Antibody substitutions against a bacterial large polyvalent protein-associated domain

The target was a bacterial large polyvalent protein-associated domain-containing protein, with this sequence: MGIEEILQRDSKYKYMLLGRMQSDCEYYLGFGNRNQSRLWAGNEEKQIEYMKQLYNSFDEDEKPQWLSMSQILDYARQMIPSAE

The starting antibody Fv, with its heavy chain (HC) and light chain (LC) each numbered sequentially, was: VH: EVQLLESGGGLVQPGGSLRLSCAASGFTDDLYLLSWVRQAPGKGLEWVSSIQPAIDSTYYADSVKGRFTISRDNSKNTLYLQMNSLRAEDTAVYYCARHDLMPGSKSGDASVWGQGTTVTVSS VL: QAVLTQPASLSASPGASASLTCTLRSGFNVGEYPIYWYQQKPGSPPQYLLRYYSDKIKQQGSGVPSRFSGSKDASANAGILLISGLQSEDEADYYCMIIHSRRLVFGGGTKLTVL

Modelled complex:
Amino acid sequence: MGIEEILQRDSKYKYMLLGRMQSDCEYYLGFGNRNQSRLWAGNEEKQIEYMKQLYNSFDEDEKPQWLSMSQILDYARQMIPSAE
Amino acid sequence: EVQLLESGGGLVQPGGSLRLSCAASGFTDDLYLLSWVRQAPGKGLEWVSSIQPAIDSTYYADSVKGRFTISRDNSKNTLYLQMNSLRAEDTAVYYCARHDLMPGSKSGDASVWGQGTTVTVSS
Amino acid sequence: QAVLTQPASLSASPGASASLTCTLRSGFNVGEYPIYWYQQKPGSPPQYLLRYYSDKIKQQGSGVPSRFSGSKDASANAGILLISGLQSEDEADYYCMIIHSRRLVFGGGTKLTVL
């Protein structure tokens, strides 16, 4: 399933997927010892890109209140050595 | 309306085990976080563990990792905390709590707590 | 280094207002988190007071009087619980909390004394 199809899904599905992807990042940076195969998107760059797109797909009053763009960018810095 | 009821507390020796239960009524398919929070006598609130059932993810405070296991029985709407290798510092009132993760929730309080169950770890 | 810092105690007179602060550590942006507030009296579980994200996205807890309100001070990186028209029954411990990466992060609590 591509990102374009994912972004057309209902809000509950998108919240669940974004929550799963956050959990994958936490595992990757912790006990997962940076194991790329556990990332839902398959690699670090895709994972972060998909999380950004999912987060931005929500209207202002529907933004997830359990994850911020600052947190996503922090995952990027930790997961992708050259990321800003 | 969501209601939470803890049970399973008691007196146990160091090194022992207990399993806490939290019966929940009024569960929905909404996105929510289930947590255990404890409070030692005269101390503040300390998060212990969380589970988000929709994504089957579990989270633990560093002080309990490897000793405590959070789980849920979907068929019984019951949250569990299996506590092994208990220590004196685990003595506390244990609360279960539910937090609504969806913005602008229209039903009930965004934060719901049980009454607590007391765990005493003593020789 | 605590994520949320609350003053240990605060005193105020009946009928006055109390402003309880919950300051986020550097690296956390108060604008990005709903701030949960709880009141706790001895021998009782914490009672949910309110959740404040913004003026448009907030929730008063069931049965909680409107004299309890939430706000944020962006320049101080802090959540604020305002209690107006203080009554003796408002004497209690008050905790703030945020949800961060599925963890519940509590402040250390403020003991409010109504003199």

Every structure and binding outcome here was predicted by computation, and none was measured.

The first variant changed LC glutamate 32 to arginine and LC proline 34 to asparagine, and the predicted effect was negative. In CDR-L1, Glu32 had hydrogen-bonded to target Ser68 and Ser70, while Pro34 had rested against target Gln65. The variant could not be placed reliably on the target, and neither substitution could be blamed alone. The starting design remained the template, the best design so far.

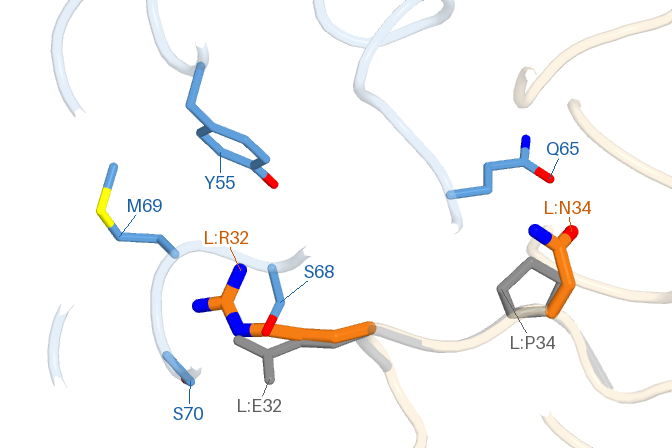
LC glutamate 32 to arginine and proline 34 to asparagine, overlaid on the earlier pose, with old side chains gray, new ones orange and target residues, including Gln65, Ser68 and Ser70, blue. In every panel, a dashed line is a polar contact in that particular model; only those that persist from model to model count as bonds in the text.

Changing HC alanine 54 to serine left predicted binding about the same. Both small CDR-H2 side chains lay against target Met16, and the added hydroxyl found no partner. Alanine stayed.

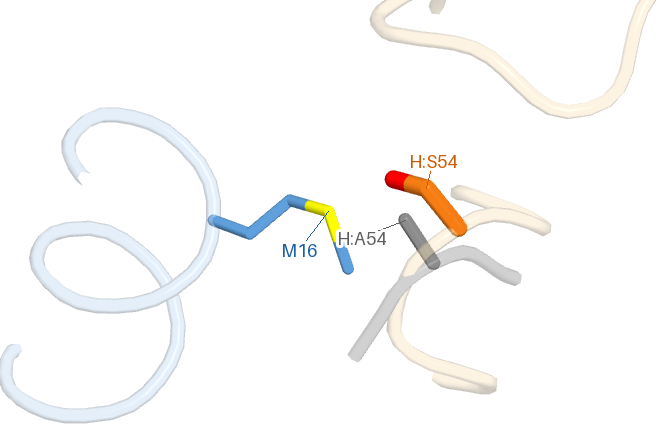
HC alanine 54 to serine, beside target Met16.

LC isoleucine 57 to lysine was predicted to diminish binding and was dropped. The isoleucine, in CDR-L2, had packed against target Asp61. A lysine might seem a natural partner for that acid, but no dependable bound arrangement emerged, so the contacts left the loss unexplained.

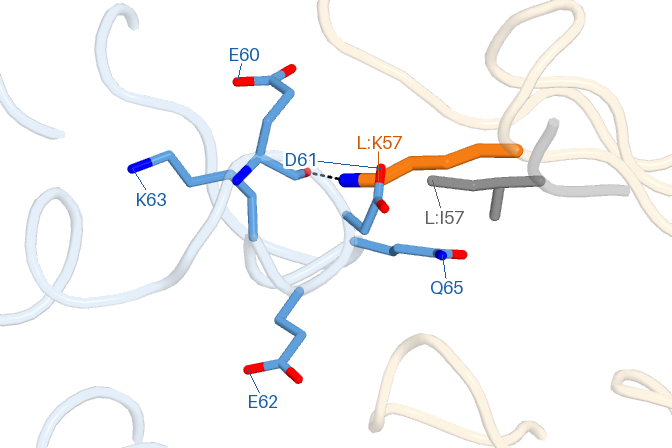
LC isoleucine 57 to lysine, near target Glu60, Asp61 and Glu62.

For LC glutamate 32 to histidine, the predicted effect was negative. The antibody's position became uncertain, this time from a change at position 32 alone. A carboxylate probably suited the hydroxyls of target Ser68 and Ser70 better than an imidazole ring did, and the template kept its glutamate.

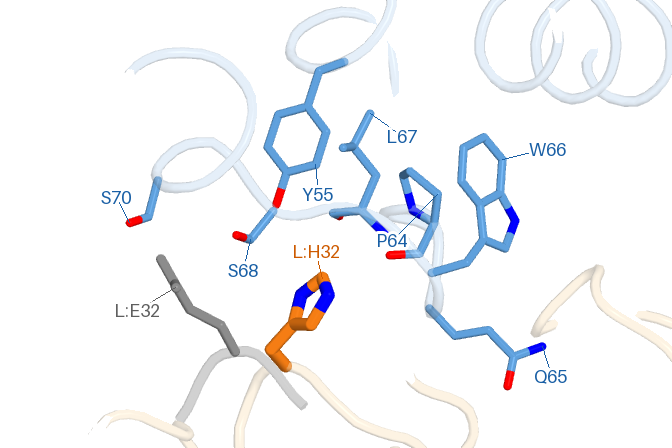
LC glutamate 32 to histidine, near target Gln65, Ser68 and Ser70.

Together, LC glutamate 32 to asparagine and LC arginine 51 to leucine were predicted to diminish binding. The pair removed the acid facing the target serines and a framework arginine that only grazed target Gln65, and it gave no trustworthy complex. Losing the acid was a plausible cause, though the framework change could have contributed. Neither was kept.

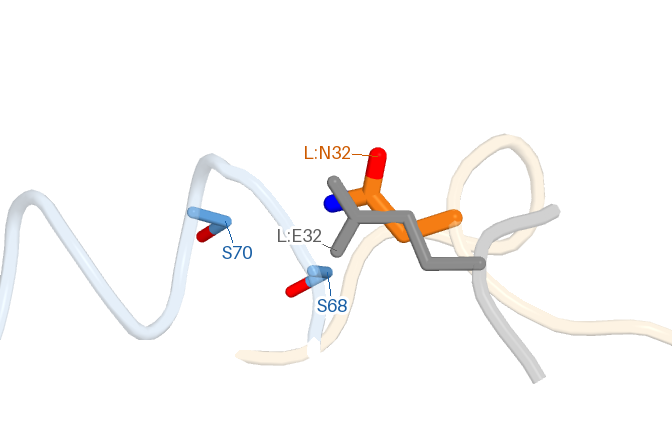
LC glutamate 32 to asparagine, beside target Ser68 and Ser70.

HC proline 103 to arginine was predicted to boost binding greatly. The CDR-H3 proline had simply rested against target Glu62, Lys63 and Gln65. Arginine formed a salt bridge with target Glu60 and hydrogen-bonded to that residue's backbone and to target Tyr55. It also lay against target Lys63, with a hydrogen bond joining their backbones.

Nearby, the backbones of HC Asp100 and Leu101 gained hydrogen bonds to target Gln65, and HC Met102 met target Glu62, although HC Ala54 eased away from target Met16. Arginine probably helped both by bringing positive charge to an acidic patch and by supplying the backbone NH and flexibility that proline lacks. This variant became the template.

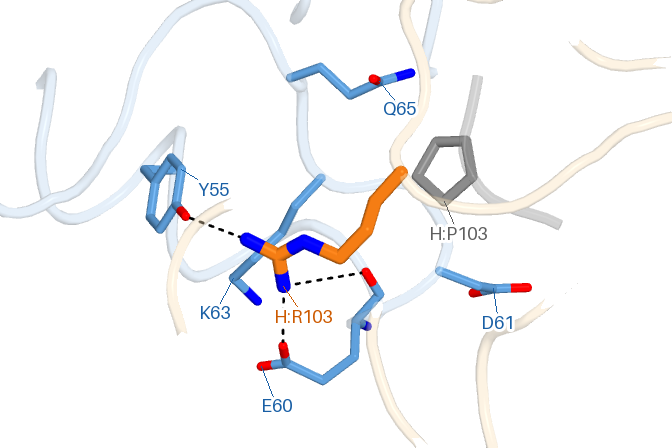
HC proline 103 to arginine, with the earlier antibody overlaid on the new pose, near target Tyr55, Glu60 and Lys63.

LC proline 34 to valine had a positive predicted effect and was carried forward. Both residues packed against target Gln65, and HC Asp30 lost its packing on target Lys12, so the contacts did not explain the gain. Valine may have let CDR-L1 settle more comfortably.

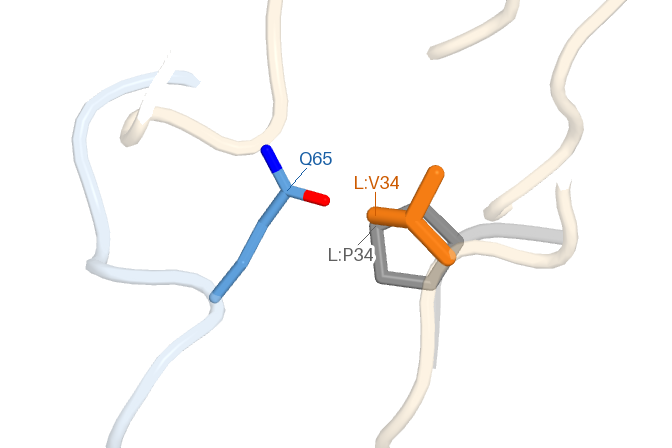
LC proline 34 to valine, beside target Gln65.

With HC alanine 54 changed to proline, the predicted effect was neutral. Either residue only brushed target Met16, and HC Asp30 lost a salt bridge to target Lys12 without evident cost. The template was unchanged.

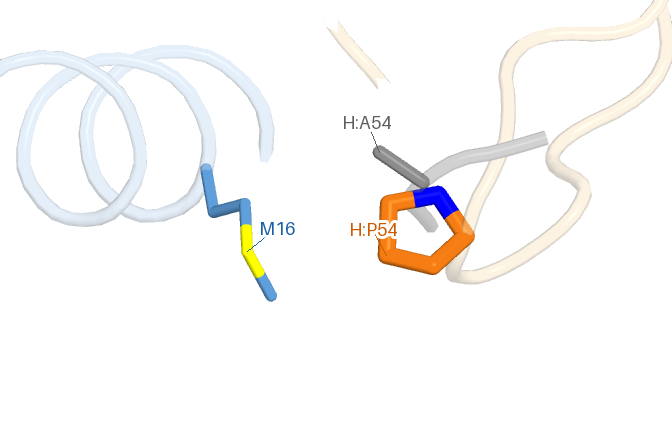
HC alanine 54 to proline, beside target Met16.

HC methionine 102 to arginine made little difference to predicted binding and was set aside. The backbone hydrogen bond to target Gln65 survived, but methionine's packing against target Tyr15 and Glu62 disappeared. A new salt bridge between HC Lys106 and target Glu62 may have compensated.

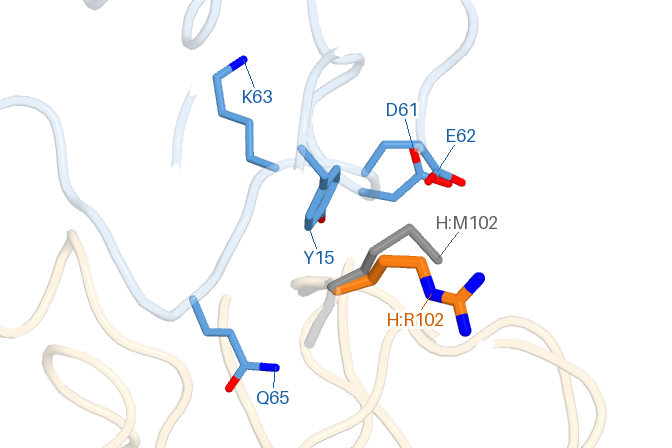
HC methionine 102 to arginine, near target Tyr15, Glu62 and Gln65.

A variant combining HC glutamine 52 to phenylalanine with HC alanine 54 to proline was predicted to boost binding. Glutamine had made no lasting contact, whereas phenylalanine packed against target Trp66, and the proline now met target Tyr15. HC Ile55 gained packing on target Gly19 and Arg20, as did HC Asp30 on target Lys12. Meanwhile, LC His100 and Arg102 stopped packing against target Gln71 and Trp66, respectively.

Since the proline alone had been neutral, the pairing of aromatic rings was the likelier source of the gain. Phenylalanine was never tried alone, however, and the substitutions may have cooperated. Both entered the template.

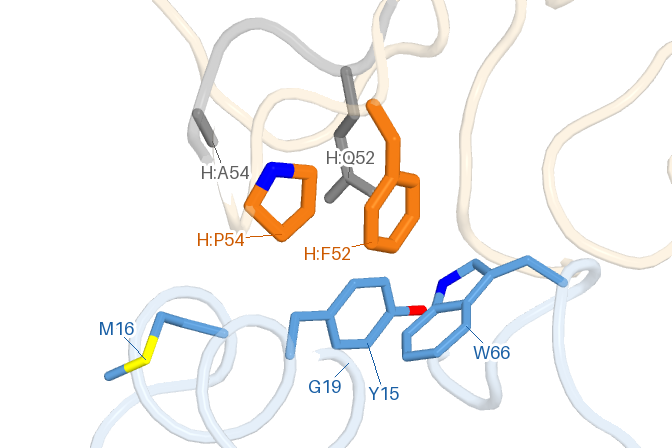
HC glutamine 52 to phenylalanine and alanine 54 to proline, near target Tyr15, Met16 and Trp66.

Predicted binding held steady when HC tyrosine 59 went to threonine and HC glycine 104 to tyrosine. Position 59 gave up a marginal contact with target Ser23. HC Tyr104 kept glycine's backbone hydrogen bond to target Asp61 and added packing there. LC Ile99 and Ser101 gained contacts with target Trp66, while HC Met102 lost target Tyr15. The added contacts brought no net benefit, and the pair was left out.

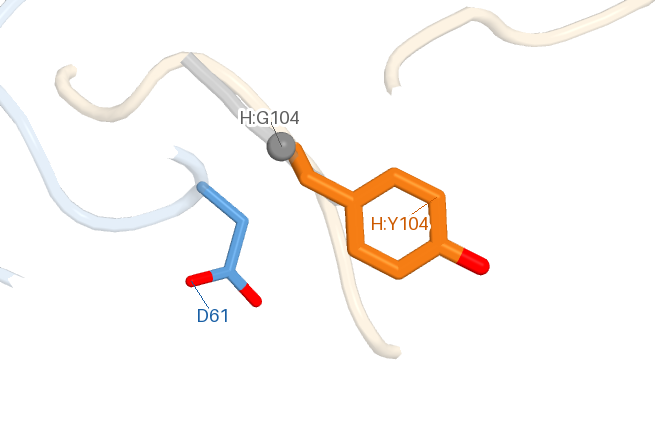
HC glycine 104 to tyrosine, beside target Asp61.

LC arginine 102 to tyrosine, in CDR-L3, had a neutral predicted effect. Arginine had hydrogen-bonded to target Gln22, Ser23 and the Gly19 backbone. Tyrosine instead both packed against and hydrogen-bonded to target Gln22 and Trp66, apparently an even trade. Arginine was retained.

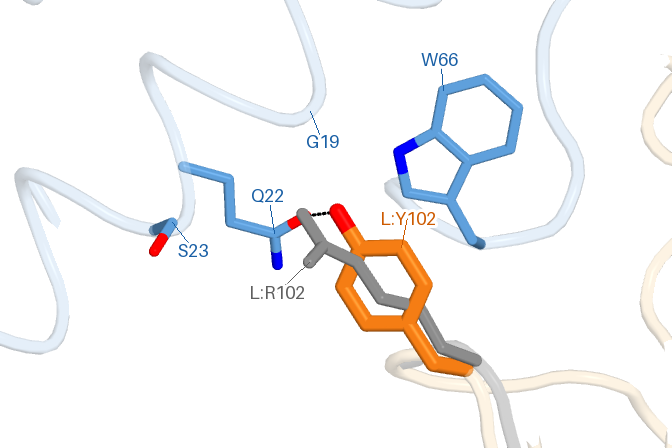
LC arginine 102 to tyrosine, near target Gly19, Gln22, Ser23 and Trp66.

Changing LC tyrosine 53 to asparagine scarcely altered predicted binding, and the template stood. The CDR-L2 tyrosine had only skimmed target Glu60, and asparagine made no persistent contact. HC Arg103 also exchanged its hydrogen bond to target Tyr55 and salt bridge to target Glu60 for a bond to the target Pro64 backbone, suggesting that its benefit did not depend on those exact partners.

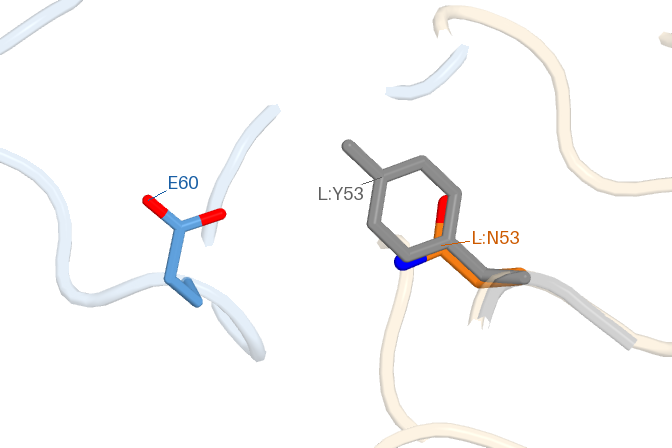
LC tyrosine 53 to asparagine, beside target Glu60.

LC glutamate 32 to aspartate was predicted neither to boost nor to diminish binding. The shorter acid still touched target Ser68 and hydrogen-bonded to target Ser70, though no longer to its backbone. It was not adopted, but as the only tolerated replacement tried here, it supported a preference for a carboxylate.

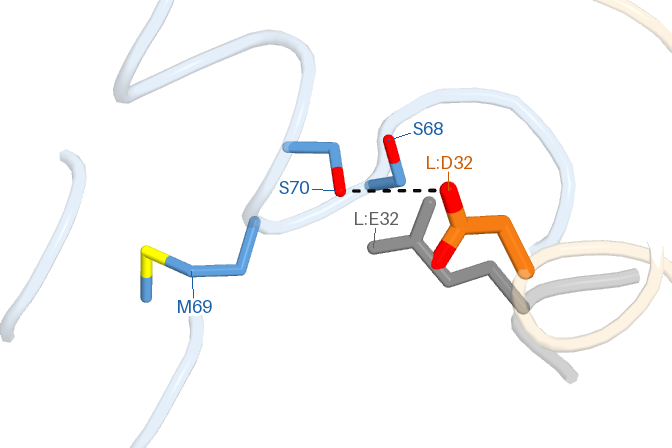
LC glutamate 32 to aspartate, near target Ser68, Met69 and Ser70.

For LC arginine 102 to phenylalanine, predicted binding was essentially unchanged. The ring packed against target Gln22 and Trp66 without any of arginine's hydrogen bonds, and HC Asp30 lost its hold on target Lys12. As with tyrosine, aromatic packing seemed able to replace polar contacts. The template kept arginine.

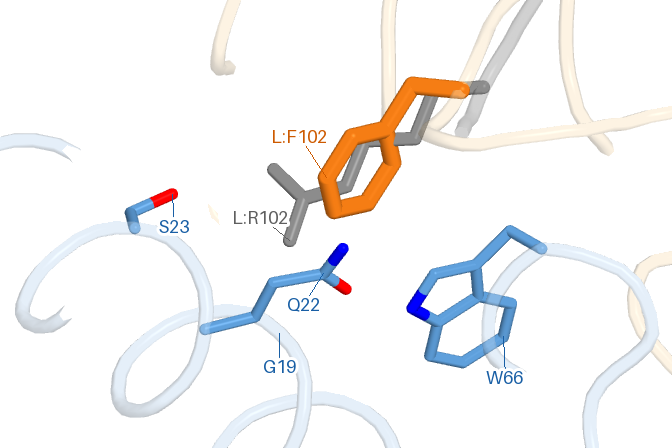
LC arginine 102 to phenylalanine, near target Gly19, Gln22, Ser23 and Trp66.

Pairing HC leucine 31 to methionine with LC arginine 51 to glutamine gave no clear change in predicted binding. In CDR-H1, methionine kept leucine's contact with target Tyr15 and also reached target Ser11 and Lys12, but HC Met102 lost its packing on that tyrosine. The framework glutamine lacked arginine's faint contact with target Gln65. Neither substitution was carried forward.

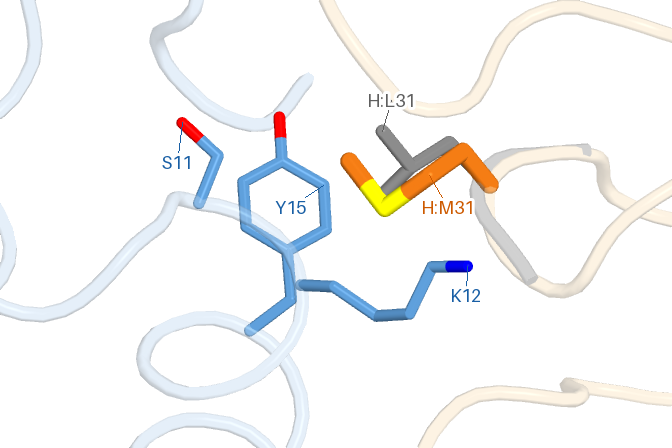
HC leucine 31 to methionine, near target Ser11, Lys12 and Tyr15.

The best design overall carried HC Phe52, Pro54 and Arg103 together with LC Val34. It had a confidently modelled interface and was predicted to bind far better than the starting antibody.

Its sequence was: VH: EVQLLESGGGLVQPGGSLRLSCAASGFTDDLYLLSWVRQAPGKGLEWVSSIFPPIDSTYYADSVKGRFTISRDNSKNTLYLQMNSLRAEDTAVYYCARHDLMRGSKSGDASVWGQGTTVTVSS VL: QAVLTQPASLSASPGASASLTCTLRSGFNVGEYVIYWYQQKPGSPPQYLLRYYSDKIKQQGSGVPSRFSGSKDASANAGILLISGLQSEDEADYYCMIIHSRRLVFGGGTKLTVL

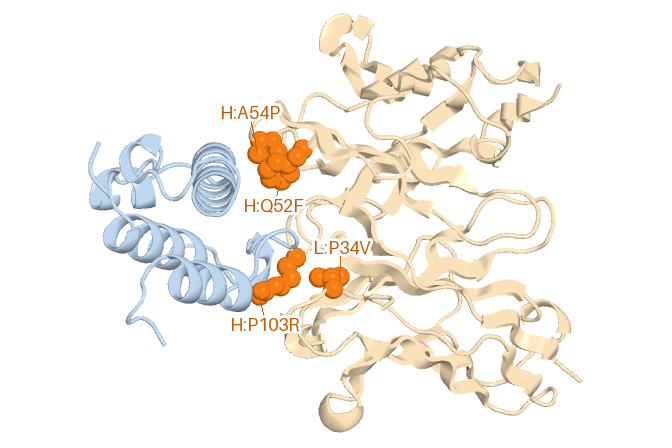
The whole final complex, with the target pale blue, the antibody pale orange and side chains that differ from the start as orange spheres.

Above all, the predictions favored arginine over proline at HC 103, facing the acidic target stretch from Glu60 to Glu62, with the CDR-H3 backbone bonded to target Asp61, Lys63 and Gln65. They also favored nonpolar cover for target Tyr15 and Trp66, supplied by the HC Phe52 and Pro54 pair alongside HC Leu31 and Leu101. On the LC, they preferred valine at 34 against target Gln65, an acid at 32 beside target Ser68 and Ser70, and isoleucine at 57, while position 102 accepted arginine or an aromatic ring. The changes to avoid were removing the acid at LC 32 and placing lysine at LC 57, and extra contacts alone were no guarantee of better predicted binding.